Let's begin with a glutamate. It sits on a helix of our target, a bacterial heme-binding protein, and the starting antibody Fv surrounds it with side chains.

Here is the target: MNFKKAVQYLEAAKSIGEEQGVQVSVAVLDAAGHLVLVARGKEEAWHGPYMAIGKARLAAAFRKPTSELMEQWKDRPMFGQSLTEIIPGGVTLNKGGFPIFEDGVCIGALGIGGGSPDIDHDIALKTVNSLVKSP

And here is the starting design: VH: QVQLVESGGGVVQPGRSLRLSCAASGFTFSKINMHWVRQTPDRGLEWVAIIYSIGNAKFYADSVKGRFTISRDNYKNTLYLQMNSLRAEDTAVYFCARKNKKPGQAIGFAYWGQGTLVTVSS VL: DIQMTQSPSTLSASVGDRVTITCRASQSIEELFAWYQQKPGKAPKLLIYKASNLQTGVPSRFSGSGSGTEFTLTISGLQPDDFVTYYCLQSLIDETFGQGTKVEIK

Predicted structure:
Amino acid sequence: MNFKKAVQYLEAAKSIGEEQGVQVSVAVLDAAGHLVLVARGKEEAWHGPYMAIGKARLAAAFRKPTSELMEQWKDRPMFGQSLTEIIPGGVTLNKGGFPIFEDGVCIGALGIGGGSPDIDHDIALKTVNSLVKSP
Amino acid sequence: QVQLVESGGGVVQPGRSLRLSCAASGFTFSKINMHWVRQTPDRGLEWVAIIYSIGNAKFYADSVKGRFTISRDNYKNTLYLQMNSLRAEDTAVYFCARKNKKPGQAIGFAYWGQGTLVTVSS
Amino acid sequence: DIQMTQSPSTLSASVGDRVTITCRASQSIEELFAWYQQKPGKAPKLLIYKASNLQTGVPSRFSGSGSGTEFTLTISGLQPDDFVTYYCLQSLIDETFGQGTKVEIK
Repeated sequence: MNFKKAVQYLEAAKSIGEEQGVQVSVAVLDAAGHLVLVARGKEEAWHGPYMAIGKARLAAAFRKPTSELMEQWKDRPMFGQSLTEIIPGGVTLNKGGFPIFEDGVCIGALGIGGGSPDIDHDIALKTVNSLVKSP
Repeated sequence: QVQLVESGGGVVQPGRSLRLSCAASGFTFSKINMHWVRQTPDRGLEWVAIIYSIGNAKFYADSVKGRFTISRDNYKNTLYLQMNSLRAEDTAVYFCARKNKKPGQAIGFAYWGQGTLVTVSS
Repeated sequence: DIQMTQSPSTLSASVGDRVTITCRASQSIEELFAWYQQKPGKAPKLLIYKASNLQTGVPSRFSGSGSGTEFTLTISGLQPDDFVTYYCLQSLIDETFGQGTKVEIK
């Protein structure tokens, strides 16, 4: 994941979010969970960038959408809560985080905030699918 | 002021191909996401596809996925729908449409073309 | 995936009547919902966007309400031009129209 590719994810996420009336906060991380790019959605939503980073960090750590992790851990809430203490920088256990794969290898993760959990999930899913490389 | 004009409809046999065009004017086409919607008397309105202003992002209804391709030419202000492997159930009036770009008005197709009829029959 | 059930399919009324059309979603779609009017041979016309907001140029006799799974279009004081077909639309994940409601003169 480099900056040029992260900008493509940002632009796609903003365009897709506009179709649902959402000014998205967007975070793009590399495979190691380090920040490559973050953008605030609504100006007054100063927390949006941090929530987006936390979603992307969680998706990068487990190579799974945060929606799947929520379902996987629904009966283990104390485990889910403990991850904020274990994973450096913190994580956000909420819908809207997706890993990004190229040729079966995770190259990074995307985090989306600014809508409801289902809307954030949909925007993130469409964004990662819009930039899927051919084999 | 905003104007969308479809063309390219006609009568074709099953299995054949057809390309629809939608000429756009009165707005900055390159910054607007564009959709195709079709309609039959018996099945009503059915969303077909979207192409985002970025140009990479495209999504299709399951009924047309793999057979139809949405595309755009931002220099000609034209939206396209390439329809391959046409079936009788693809018979419909095809509209191009866009949503309002103004803040808080993005839900719902505010602008439509007049439609172009595609008939698939043997 | 999301089913939109519009009721009634046909509605008989007189000029001046108040009528209500309902759409029900198979799951919550929040306020990502719109209402359309369509005259024969014409493209659909947007009436209500985001569940309750009146589109520019639409008469105030049209109003929309609802969120989540149930939405209503109300026409207060039907005019002769209102005896046409109405459609709802959800825009949460994808775009799904209701099957339509034809408003007929009694």

Each antibody chain, VH and VL, is numbered sequentially. All the structures and binding effects you'll meet are computed, and none is measured.

That glutamate is Glu19. VH meets its helix, while VL reaches a second patch around the target's Ile119. We compare each mutant with the baseline, the best design so far.

First comes VH K99V. Lys99, in CDR-H3, lies against the target's Glu19, forms a salt bridge with it and hydrogen-bonds to its backbone. Introduce K99V and what you get is a steep decline in predicted binding. No reliable pose emerges. Valine is probably too short to reach, and it has no polar tip.

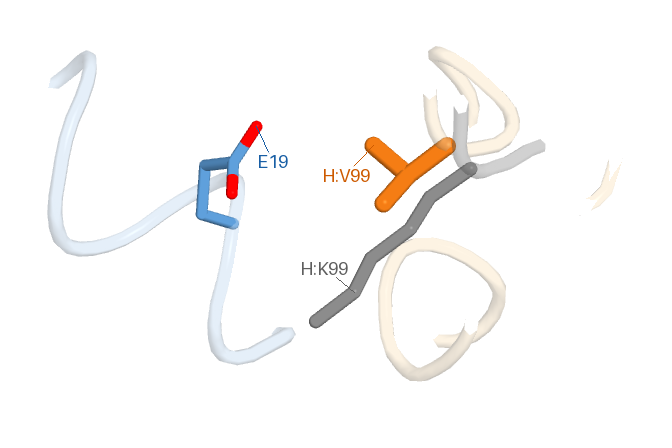
VH K99V beside the target's Glu19, with the old side chain gray, the new one orange and target residues blue. Here and below, any dashes link polar atoms that lie close in one sampled model; the description keeps to bonds found in a majority of the models.

Now VH Y52S, in CDR-H2, where the tyrosine covers the target's Ser15, Ile16 and Glu19. Predicted binding strength seems about level with the baseline. Serine only grazes Ser15, the pose shifts, and VL Ile93 leaves the target's Asp122. The contacts don't explain why those losses cost so little.

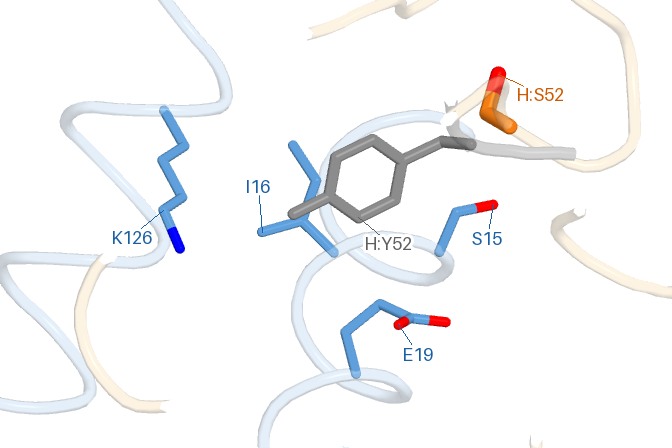
VH Y52S with the target's Ser15, Ile16, Glu19 and Lys126.

Nearby, VH I50R replaces an isoleucine resting against Glu19. In this binder, the substitution severely impairs computed binding, leaving no trustworthy arrangement of the complex. Arginine beside glutamate sounds attractive, but there may be no room for its long, charged side chain.

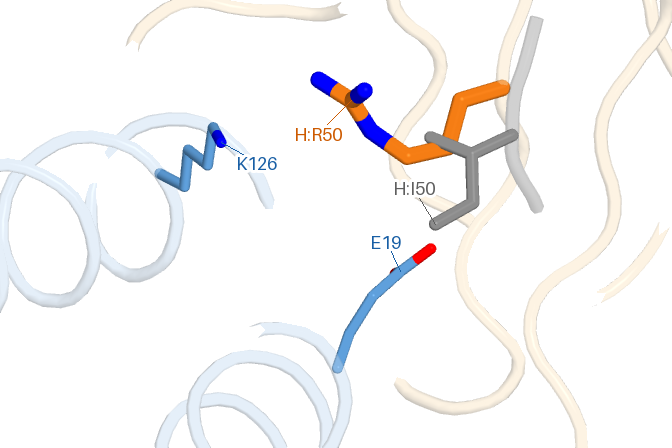
VH I50R with the target's Glu19 and Lys126.

Over in CDR-L1, consider VL E30W/L32K. Glu30 hydrogen-bonds to the target's Ser116, and both old residues touch Ile119. This mutant is predicted to bind far less strongly than the baseline, and it cannot be placed with confidence. Losing the hydrogen bond could hurt, as could putting charge against Ile119; we can't separate the two.

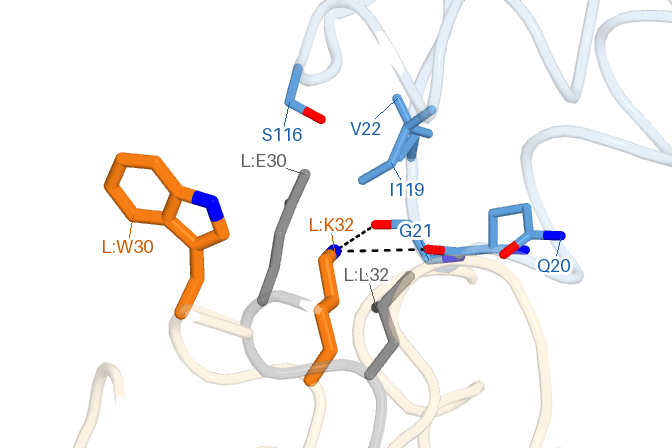
VL E30W/L32K with the target's Gln20, Gly21, Val22, Ser116 and Ile119.

VH K99N returns us to the lysine that grips Glu19 by side chain and backbone. The mutant behaves as a badly compromised binder in the model, with no dependable pose. Asparagine can donate hydrogen bonds but is short, so polarity alone apparently isn't enough.

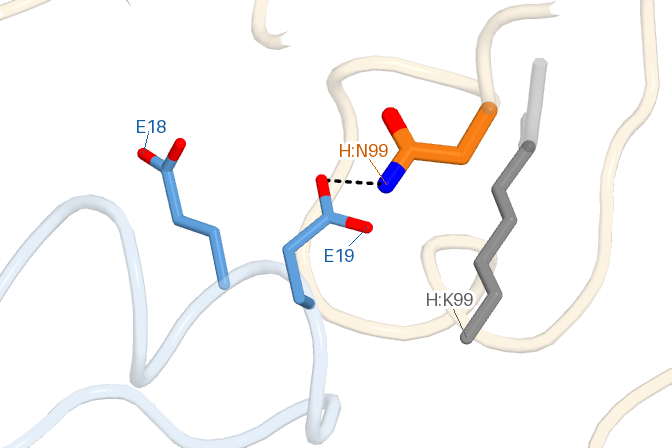
VH K99N with the target's Glu18 and Glu19.

Next we pair VH A57T with VL L32T. The alanine touches the target's Ser130, and the leucine touches Ile119. Make both and you get no real shift in predicted binding. Thr57 keeps the Ser130 contact, while Thr32 just brushes Ile119. VH Asn33 loses its hydrogen bonding to the target's Ser15, and VH Ile107 leaves Gln20. Those contacts may matter little, or the effects may cancel.

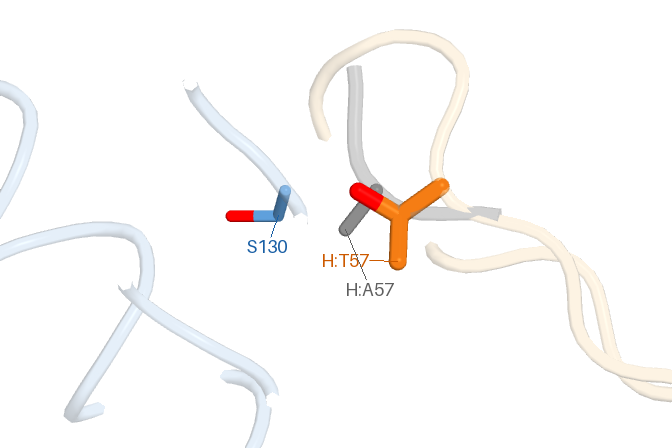
VH A57T beside the target's Ser130.

Now take VH G55Y with VL L32F. Gly55, in CDR-H2, has no lasting contact, and Leu32 leans on Ile119. Computed binding strength comes out higher, and this mutant becomes the baseline.

Tyr55 lies against the target's Gln8, Ala12 and Leu131 and hydrogen-bonds to Glu11. Phe32 spans Val22 and Ile119, and VL Ile93 picks up the target's Asp118. The added surface plausibly outweighs the loss of Lys99's salt bridge and Asn33's bonds to Ser15, though this comparison can't apportion the credit.

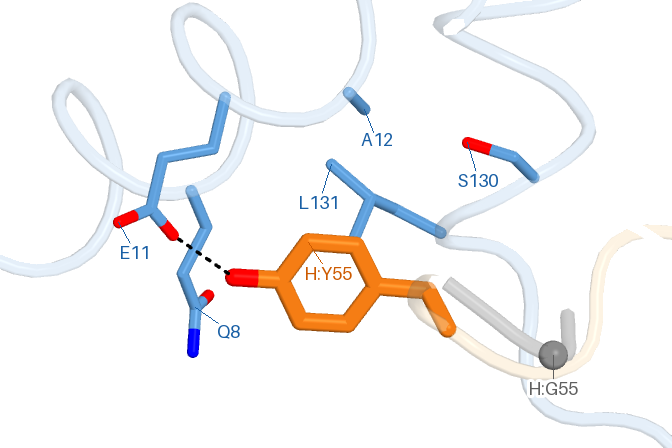
VH G55Y with the target's Gln8, Glu11, Ala12, Ser130 and Leu131, the old binder laid onto the new pose.

VL F32L swaps the ring spanning Val22 and Ile119 back to leucine, keeping Tyr55. The substitution sharply impairs predicted binding. Leucine holds Ile119 but misses Val22, and Ile93 loses Asp118, although VH Ile107 regains Gln20. So Phe32 matters in this background, probably because it bridges that hydrophobic pair.

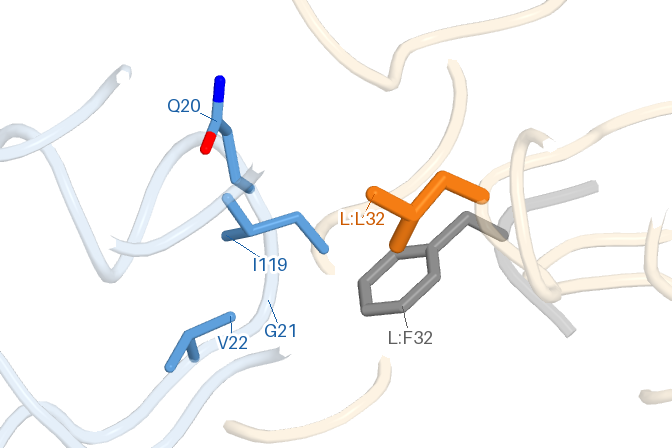
VL F32L with the target's Gln20, Gly21, Val22 and Ile119.

In CDR-H3, VH P103G/G104P moves a proline along by one position. Pro103 touches the target's Gln23, while Gly104 makes no consistent contact. We expect this mutant to bind much less strongly than the baseline, and its docking is uncertain. Proline restricts the backbone and glycine frees it, so exchanging them may reshape the loop.

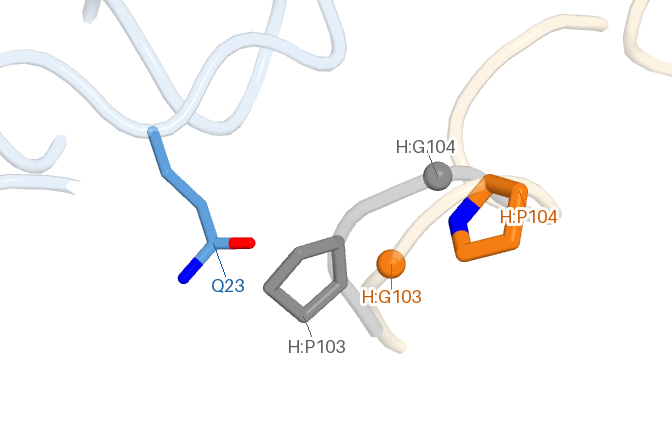
VH P103G/G104P near the target's Gln23, the mutant laid onto the baseline's pose.

VL E95Y, in CDR-L3, replaces a glutamate that only skims the target's Gln20. The mutant behaves as an improved binder in the prediction, so we carry it forward. Tyrosine makes just glancing contact with Glu19 and Gln20, which hardly explains the gain. But Glu95 sat near Glu19 in the starting design, so relief of charge repulsion is plausible.

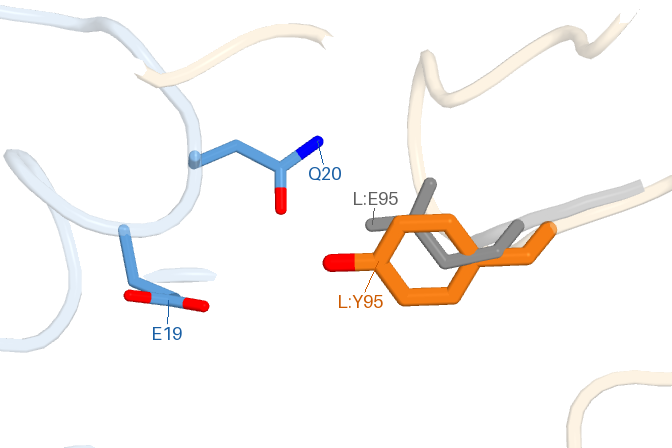
VL E95Y with the target's Glu19 and Gln20.

What about VL E30L, at the glutamate that hydrogen-bonds to Ser116? Introduce it and you get a large drop in modelled binding, with no convincing pose. Leucine can't make that bond. Neither could tryptophan act as an acceptor in the earlier pair, which suggests this spot needs one.

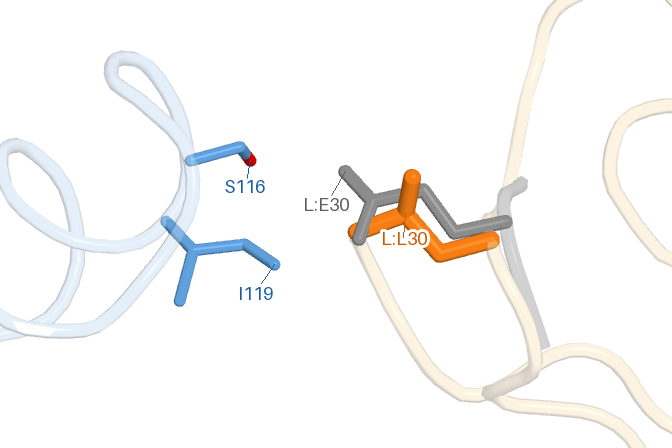
VL E30L with the target's Ser116 and Ile119, the mutant laid onto the baseline's pose.

VH A57L revisits the alanine against Ser130. Predicted binding strength seems higher than for the baseline, and we keep the substitution. Leucine now contacts the target's Ala12 and Ile16. Around it, VH Phe59 gains Ile16, VH Ile54 gains Ser15, and Tyr55 leaves Ala12 and Leu131 to lean on Glu11. Leucine likely covers a nonpolar stretch of helix beyond the reach of alanine or threonine.

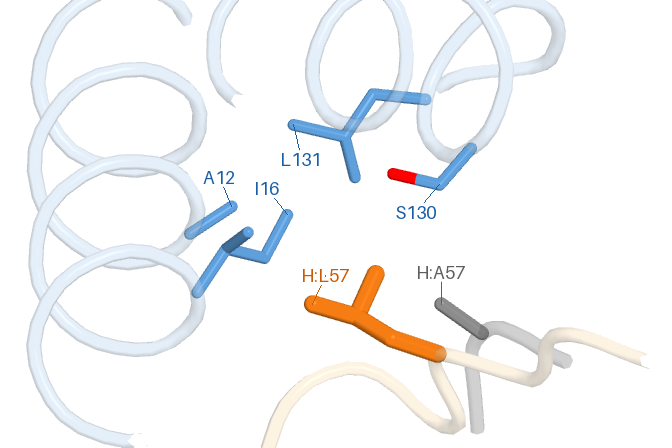
VH A57L with the target's Ala12, Ile16, Ser130 and Leu131.

Then VH Y55V removes the ring that touches Gln8 and Glu11 and hydrogen-bonds to the latter. This has essentially no effect on computed binding, and Tyr55 stays. Valine makes no persistent contact, so the tyrosine seems to add little, at least with Leu57 present.

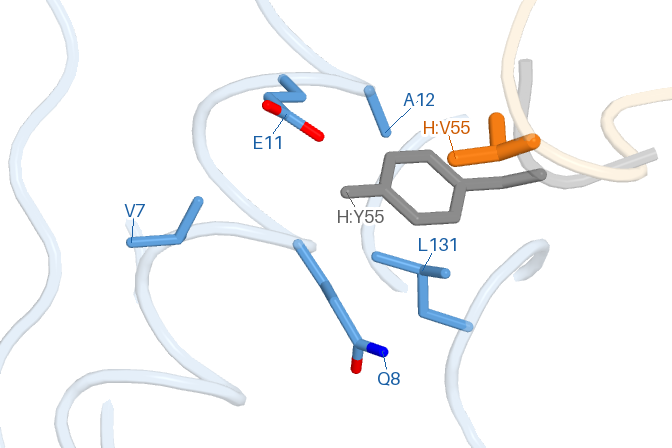
VH Y55V with the target's Val7, Gln8, Glu11, Ala12 and Leu131.

Consider VH K99M. In this baseline, Lys99 lies against Glu19 and bonds to its backbone, without the salt bridge. The mutant is predicted to bind about as strongly, and we retain lysine. Methionine scarcely meets Glu19, while the backbone of VL Leu92 gains a hydrogen bond to Gln20. Perhaps length matters more than charge, though valine and asparagine were tried in the starting design, which may have depended more on this position.

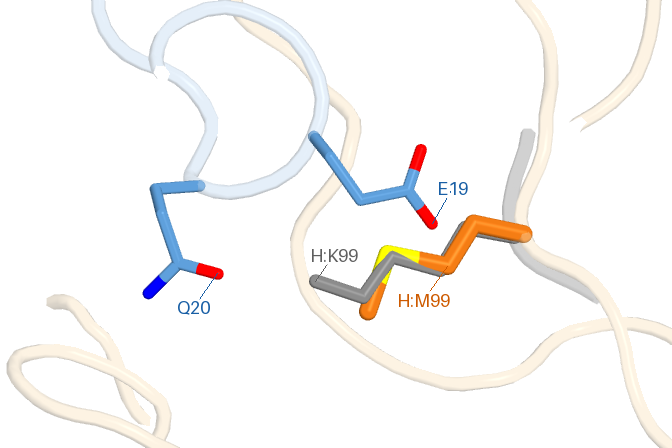
VH K99M with the target's Glu19 and Gln20.

So the best design carries VH G55Y/A57L and VL L32F/E95Y. It is predicted to bind far better than the start, with a confidently modelled interface in which Tyr95 now hydrogen-bonds to Gln20.

Here is its sequence: VH: QVQLVESGGGVVQPGRSLRLSCAASGFTFSKINMHWVRQTPDRGLEWVAIIYSIYNLKFYADSVKGRFTISRDNYKNTLYLQMNSLRAEDTAVYFCARKNKKPGQAIGFAYWGQGTLVTVSS VL: DIQMTQSPSTLSASVGDRVTITCRASQSIEEFFAWYQQKPGKAPKLLIYKASNLQTGVPSRFSGSGSGTEFTLTISGLQPDDFVTYYCLQSLIDYTFGQGTKVEIK

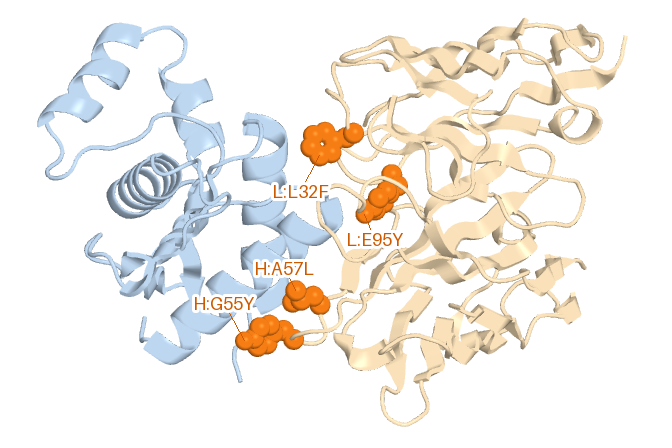
The final complex, with the target pale blue, the binder pale orange and side chains that differ from the start as orange spheres.

What does this target want? Around Glu19, the predictions favor keeping isoleucine at VH 50 and a long side chain, lysine or methionine, at VH 99. VH Asn33 and His35 also hydrogen-bond to that glutamate, though neither was varied.

On either side, they favor hydrophobic cover: leucine at VH 57 against the target's Ala12 and Ile16, and phenylalanine at VL 32 across Val22 and Ile119. They also favor glutamate at VL 30 for Ser116, and neutral tyrosine at VL 95 beside Gln20. The rings at VH 52 and 55 each look replaceable where tested.

And they argue against short side chains at VH 99, arginine at VH 50, hydrophobic replacements at VL 30, an acid at VL 95, and exchanging the proline and glycine of CDR-H3.